Side-chain replacements in a minibinder against NADH-flavin reductase

The target was NADH-flavin reductase from Leuconostoc mesenteroides.

Target sequence: MEKDAFALTKEELLQFDVIINAFATAPALAYRHIDLAAYLIGLFRETIVPRLIFILGAGSLMTGEDNHLLLEDLKKLPDAASWVSIPDNQKKELDFLRNIDNVNWTGVSPGITFQAGEATQYKLGTDYLLFGEDNESVTNSGTMAKAIVSEIIKPSSEKSVSQWLMLNSLNKRATFL

Starting binder sequence: EPPALRIILFATRVGPDARLDERERRRFRVRFTLIRQIVEPFRPYGRRNDQRFEIRILFLDRDPDGDPELVDYRLEVLR

All structures and outcomes were computed predictions, not experimental measurements.

With R6D, I7V, L60D and P68I, predicted binding fell sharply from that of the starting design, the initial reference. Binder Arg6 had hydrogen-bonded to target Gln15, Ile7 had touched target Val18, Ile20 and Ile152, and Leu60 had met target Ala5 and Phe23. The mutant could not be placed reliably, but a charge at position 60 plausibly suited those nonpolar neighbors poorly.

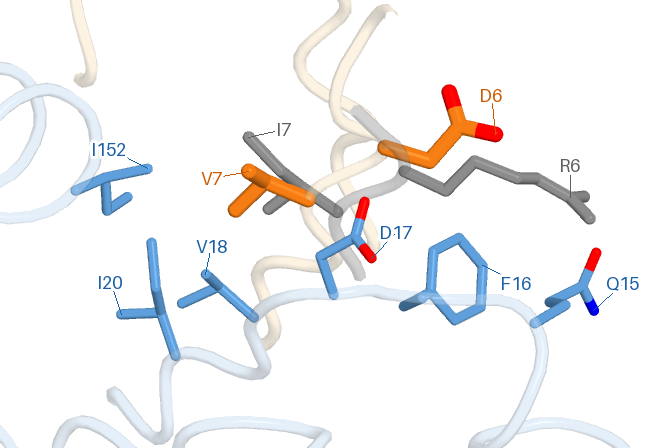
R6D and I7V near target Gln15, Phe16, Val18 and Ile20, with old side chains gray, new ones orange and target residues blue. Throughout, dashed lines are the polar contacts of just the one model drawn; some don't hold up in repeat predictions, and the text doesn't count them.

For the binder carrying L9F and D63E, modelled association was favored over the reference. Binder Phe9 kept leucine's contact with target Ile20, while the longer Glu63 reached target Leu29. Either the larger nonpolar surface or the new loop contact could have helped, and this mutant became the reference.

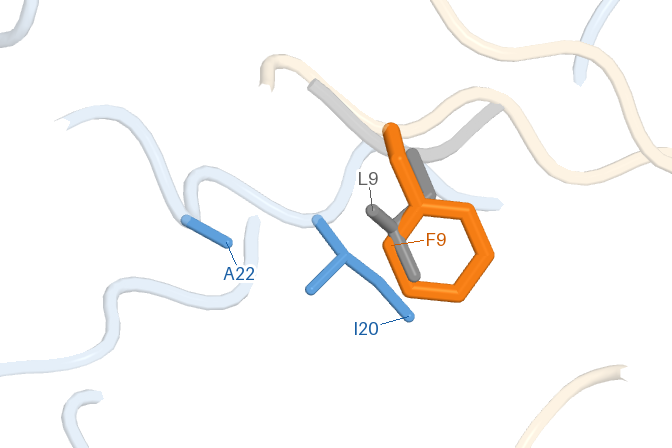
L9F beside target Ile20 and Ala22.

The binder with R6M, I8L, R23G and Q37H was expected to bind far less avidly than the reference. No dependable arrangement emerged. Binder Arg6 had hydrogen-bonded to target Gln15, Ile8 had lain against target Leu13, Phe16 and Ile19, and Gln37 had hydrogen-bonded to target Gly117, Ser141 and Gly142. Glycine removed the side chain resting on target Trp83 and may also have loosened the binder's helix.

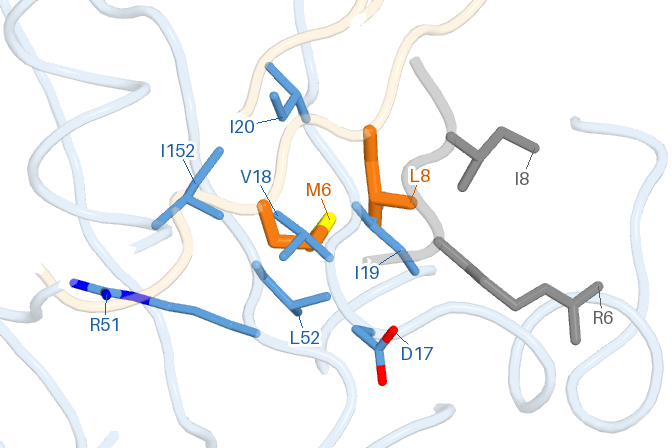
I8L and R6M, laid onto the reference pose, near target Asp17, Val18, Ile19 and Ile20.

The prediction for I7V, T33A and R56Q was weakened binding relative to the reference. Binder Val7 still met target Val18 and Ile20, and Gln56 still met target Phe16, but Ala33 only grazed target Ala116, threonine's former partner. The smaller side chains probably filled the interface less well.

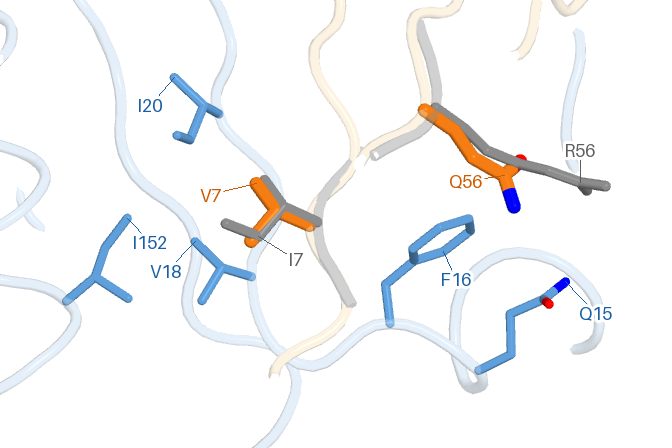
I7V and R56Q near target Phe16, Val18 and Ile20.

In the model, I7V and E63Q appeared to leave the binder worse at binding. Binder Val7 kept isoleucine's partners, whereas Gln63 largely withdrew from target Leu29. The recurrence of I7V among weaker mutants suggested that isoleucine's extra carbon mattered, although it was never tested alone.

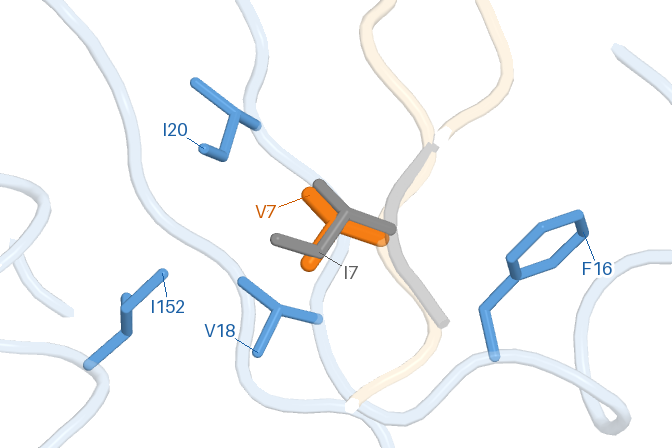
I7V near target Val18, Ile20 and Ile152.

With R26M, R31Q, Q37W and D61L, computed binding dropped far below the reference. Binder Arg26 and Asp61 had been marginal, but Arg31 had hydrogen-bonded to the target backbone at Ala22 and Phe23, as had Gln37 at target Gly117 and Gly142. Shortening one and enlarging the other may have broken these bonds, though the complex was too uncertain to tell.

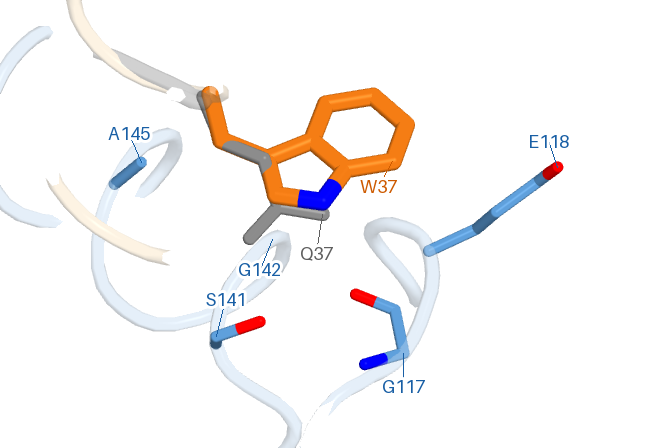
Q37W near target Gly117, Ser141 and Gly142.

For the binder carrying L5F, F10R, R23E and I38L, predicted association was strongly disfavored. Binder Phe10 had sat among target Leu13, Ile19, Leu36 and Leu40, where burying arginine would probably be costly. Without a reliable structure, this could not be separated from the other replacements, at sites facing target Asp17, Trp83 and Ala145.

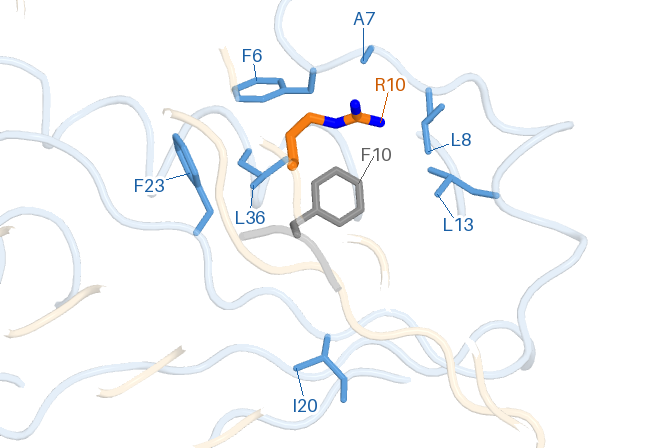
F10R, laid onto the reference pose, near target Leu8, Leu13, Phe23 and Leu36.

The binder with I8V, P41L and F42L was expected to bind more avidly than the reference. Binder Val8 lost target Leu13 but kept its backbone hydrogen bonds. Positions 41 and 42, previously without steady contacts, engaged a target helix: Leu41 met target Ala145, Lys146 and Val149, and Leu42 also met Val149. Added nonpolar packing and removal of a helical proline were plausible causes. All three replacements were carried forward.

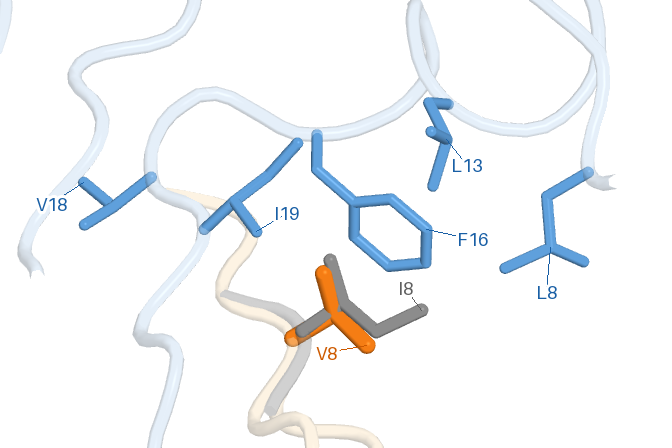
I8V near target Leu13, Phe16 and Ile19.

The prediction for F28Y, I35F and L41D was essentially unchanged binding, and the reference stood. Binder Tyr28 added hydrogen bonds to the backbone of target Thr25 and Ala26, Phe35 found no steady partner, and Asp41 gave up most of leucine's packing. Gain and loss may have cancelled.

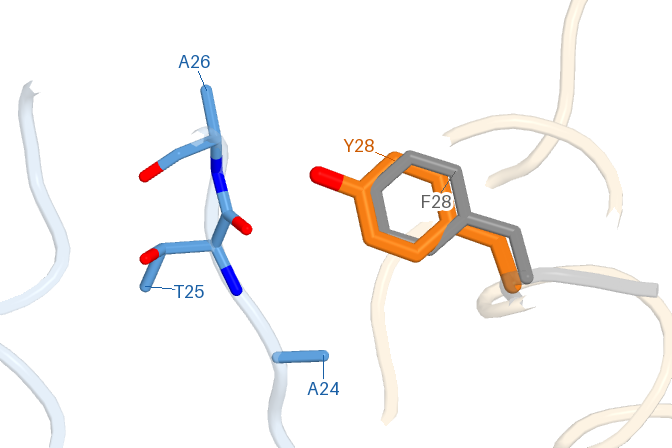
F28Y beside target Ala24, Thr25 and Ala26.

In the model, F10V and D61L left binding no better or worse, and neither was kept. Binder Val10 lost the ring's hydrophobic contacts but preserved its backbone hydrogen bonds, while Leu61 settled against target Phe23 and Thr25. Either the ring was dispensable or the new leucine compensated.

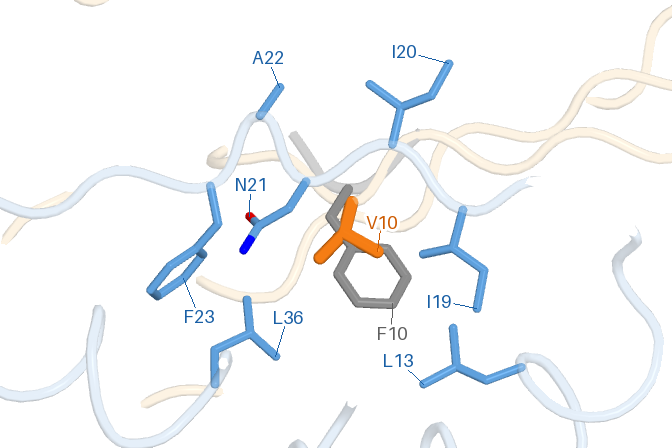
F10V near target Leu13, Ile19, Phe23 and Leu36.

With F9Y, L34Q and L42M, predicted binding went down steeply. The binder shifted, and its Gln34 hydrogen-bonded to the backbone of target Phe114, abandoning leucine's contacts with target Ser141, Met144, Ala145 and Ile148. Binder Tyr9 and Met42 both gained neighbors, so the polar amide at a largely nonpolar site was the likeliest, though unproven, cause.

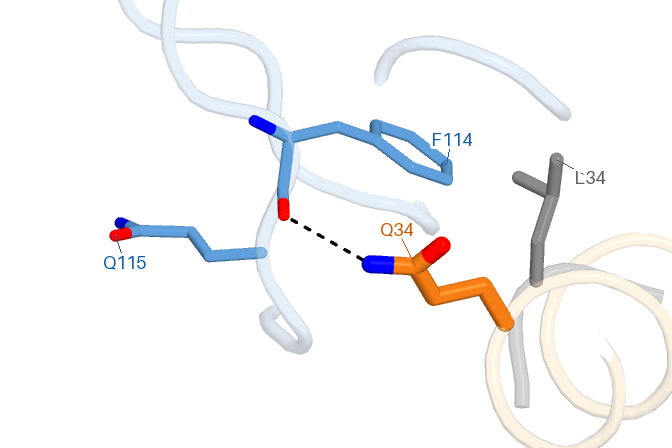
L34Q near target Phe114 and Gln115, with the old binder laid onto the new pose.

For the binder carrying A11K and R56Q, modelled association was on par with the reference, which was retained. Binder Lys11, like alanine, only brushed target Ala22 and Phe23, and Gln56 maintained the contact with target Phe16. That contact apparently did not require arginine.

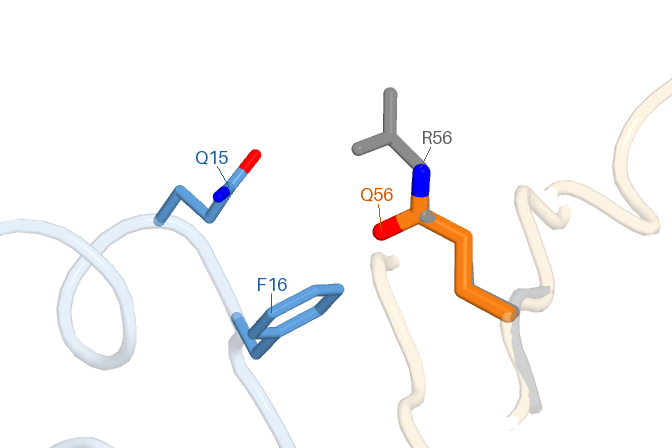
R56Q beside target Gln15 and Phe16.

The binder with E24T, L58F, R62L and G66I was expected to bind more avidly than the reference. Binder Leu58 had scarcely reached target Leu8, whereas Phe58 covered target Leu8, Leu13 and Phe16. Binder position 62 traded target Ala26 for Thr25, Leu29 and a backbone hydrogen bond to Arg32. Binder Thr24 took up target Ala26, and Ile66 made no steady contact. Fuller nonpolar coverage probably helped, and all four replacements entered the reference.

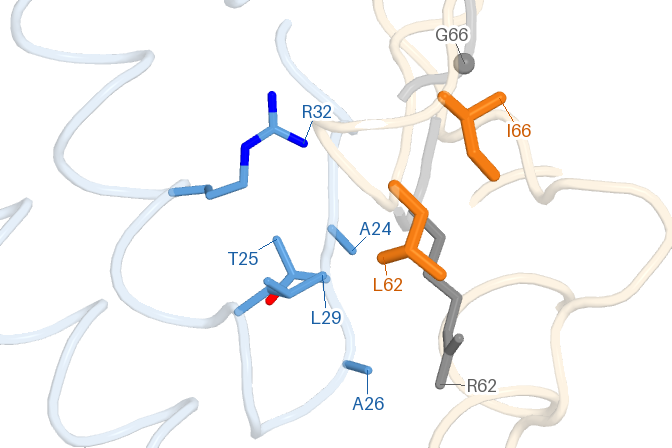
R62L and G66I, with target Thr25, Ala26, Leu29 and Arg32.

The prediction for P3R and D65A was binding about level with the reference, and neither was adopted. Unlike proline, binder Arg3 formed a salt bridge with target Asp17, while position 65 stayed off the interface. Competition from water may have limited the value of the charge pair.

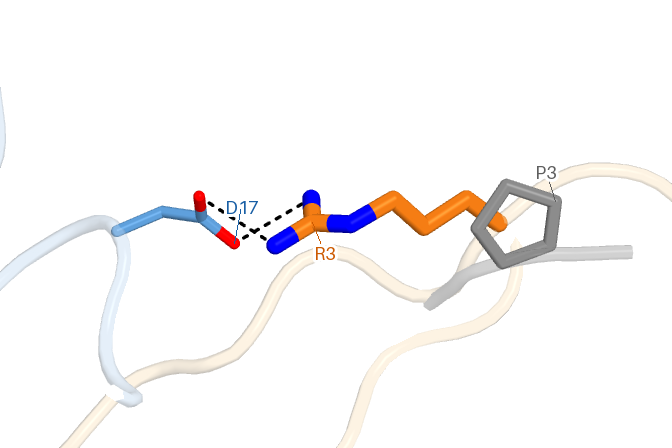
P3R beside target Asp17.

In the model, L5I, R29A and R79N appeared to leave binding much as it was, and the reference stood. Binder Ile5 loosened leucine's contact with target Asp17, evidently at little cost. Positions 29 and 79 had no steady partners before or after.

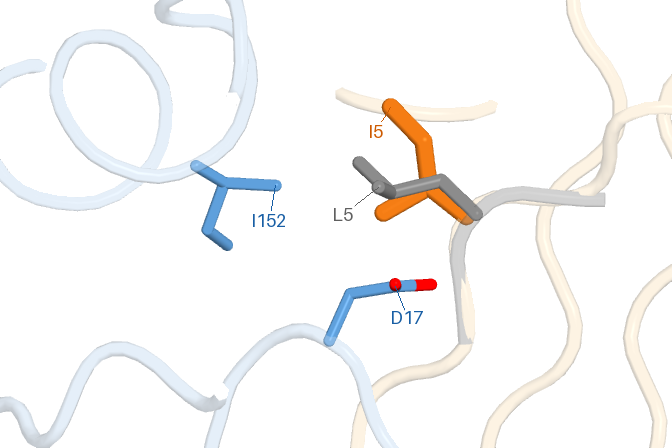
L5I near target Asp17 and Ile152.

With D65A and R79N, computed binding stayed put, as did the reference. Neither binder loop position engaged the target in either form, which probably explained why removing their charges mattered little.

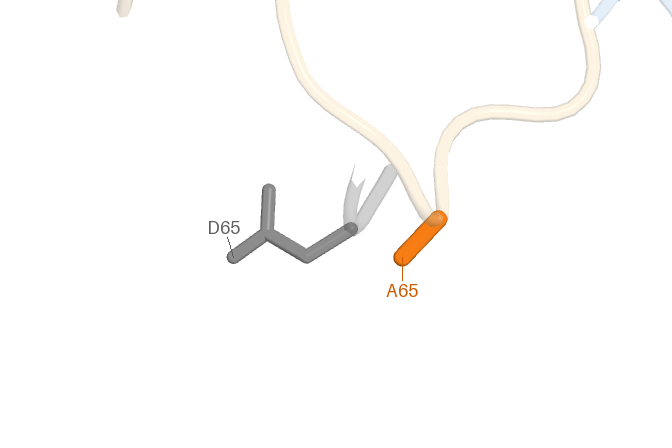
D65A, with the old binder laid onto the new pose and no target residue near enough to draw.

For the binder carrying R6L, R31I, F58K and L60I, predicted association was heavily disfavored. Binder Ile31 lost arginine's hydrogen bonds to target Ala22 and Phe23, Lys58 left the hydrophobic patch, and Ile60 moved from target Phe23 and Leu36 toward the target's N terminus. Binder Leu6 kept its strand pairing, but the binder shifted and its Val8 lost a backbone bond to target Val18. Polar and nonpolar anchors seemed to have failed together.

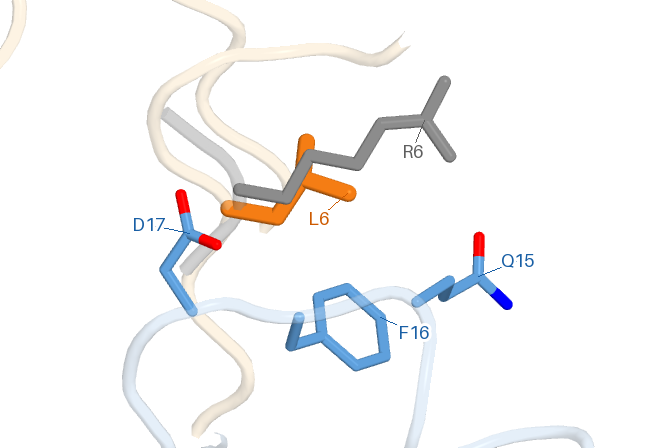
R6L beside target Gln15, Phe16 and Asp17.

The binder with D65A and L70E was expected to bind about as avidly as the reference, and was not adopted. Both binder loop positions lacked steady target contacts before and after, consistent with tolerance away from the interface.

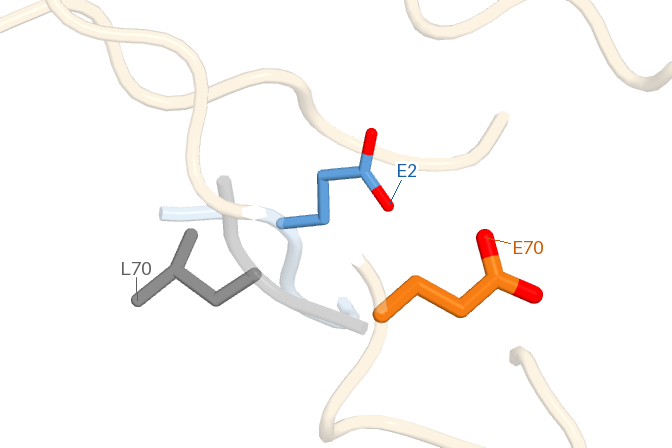
L70E and target Glu2, with the old binder laid onto the new pose.

The best design combined L9F and D63E; I8V, P41L and F42L; and E24T, L58F, R62L and G66I. It was predicted to bind far better than the starting design, with a confidently modelled interface.

Final binder sequence: EPPALRIVFFATRVGPDARLDERTRRRFRVRFTLIRQIVELLRPYGRRNDQRFEIRIFFLDLEPDIDPELVDYRLEVLR

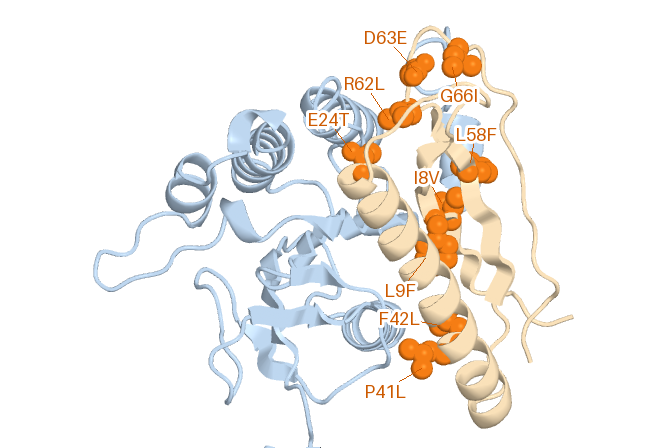
The final complex, with the target pale blue, the binder pale orange and side chains that differ from the start as orange spheres.

Overall, the predictions favored a binder strand paired through the backbone at positions 6, 8 and 10 with the target segment from Asp17 to Phe23, carrying nonpolar side chains at 7 through 10. They favored aliphatic binder residues at 34, 38, 41 and 42 against the target helix around Ala145 and Val149, phenylalanine at 58 over target Leu8, Leu13 and Phe16, and leucines at 60 and 62. Binder Arg31 and Gln37 supplied polar side chains that reached the target backbone.

Because replacements came in groups, individual preferences remained inferences. The predictions argued against charge at binder positions 10, 58 or 60, glutamine at 34, shortening Ile7, and replacing Arg6, Arg31 or Gln37. Val10 and Asp41 were tolerated alongside possibly compensating replacements, while a peripheral salt bridge and changes confined to noncontacting loops offered no predicted gain.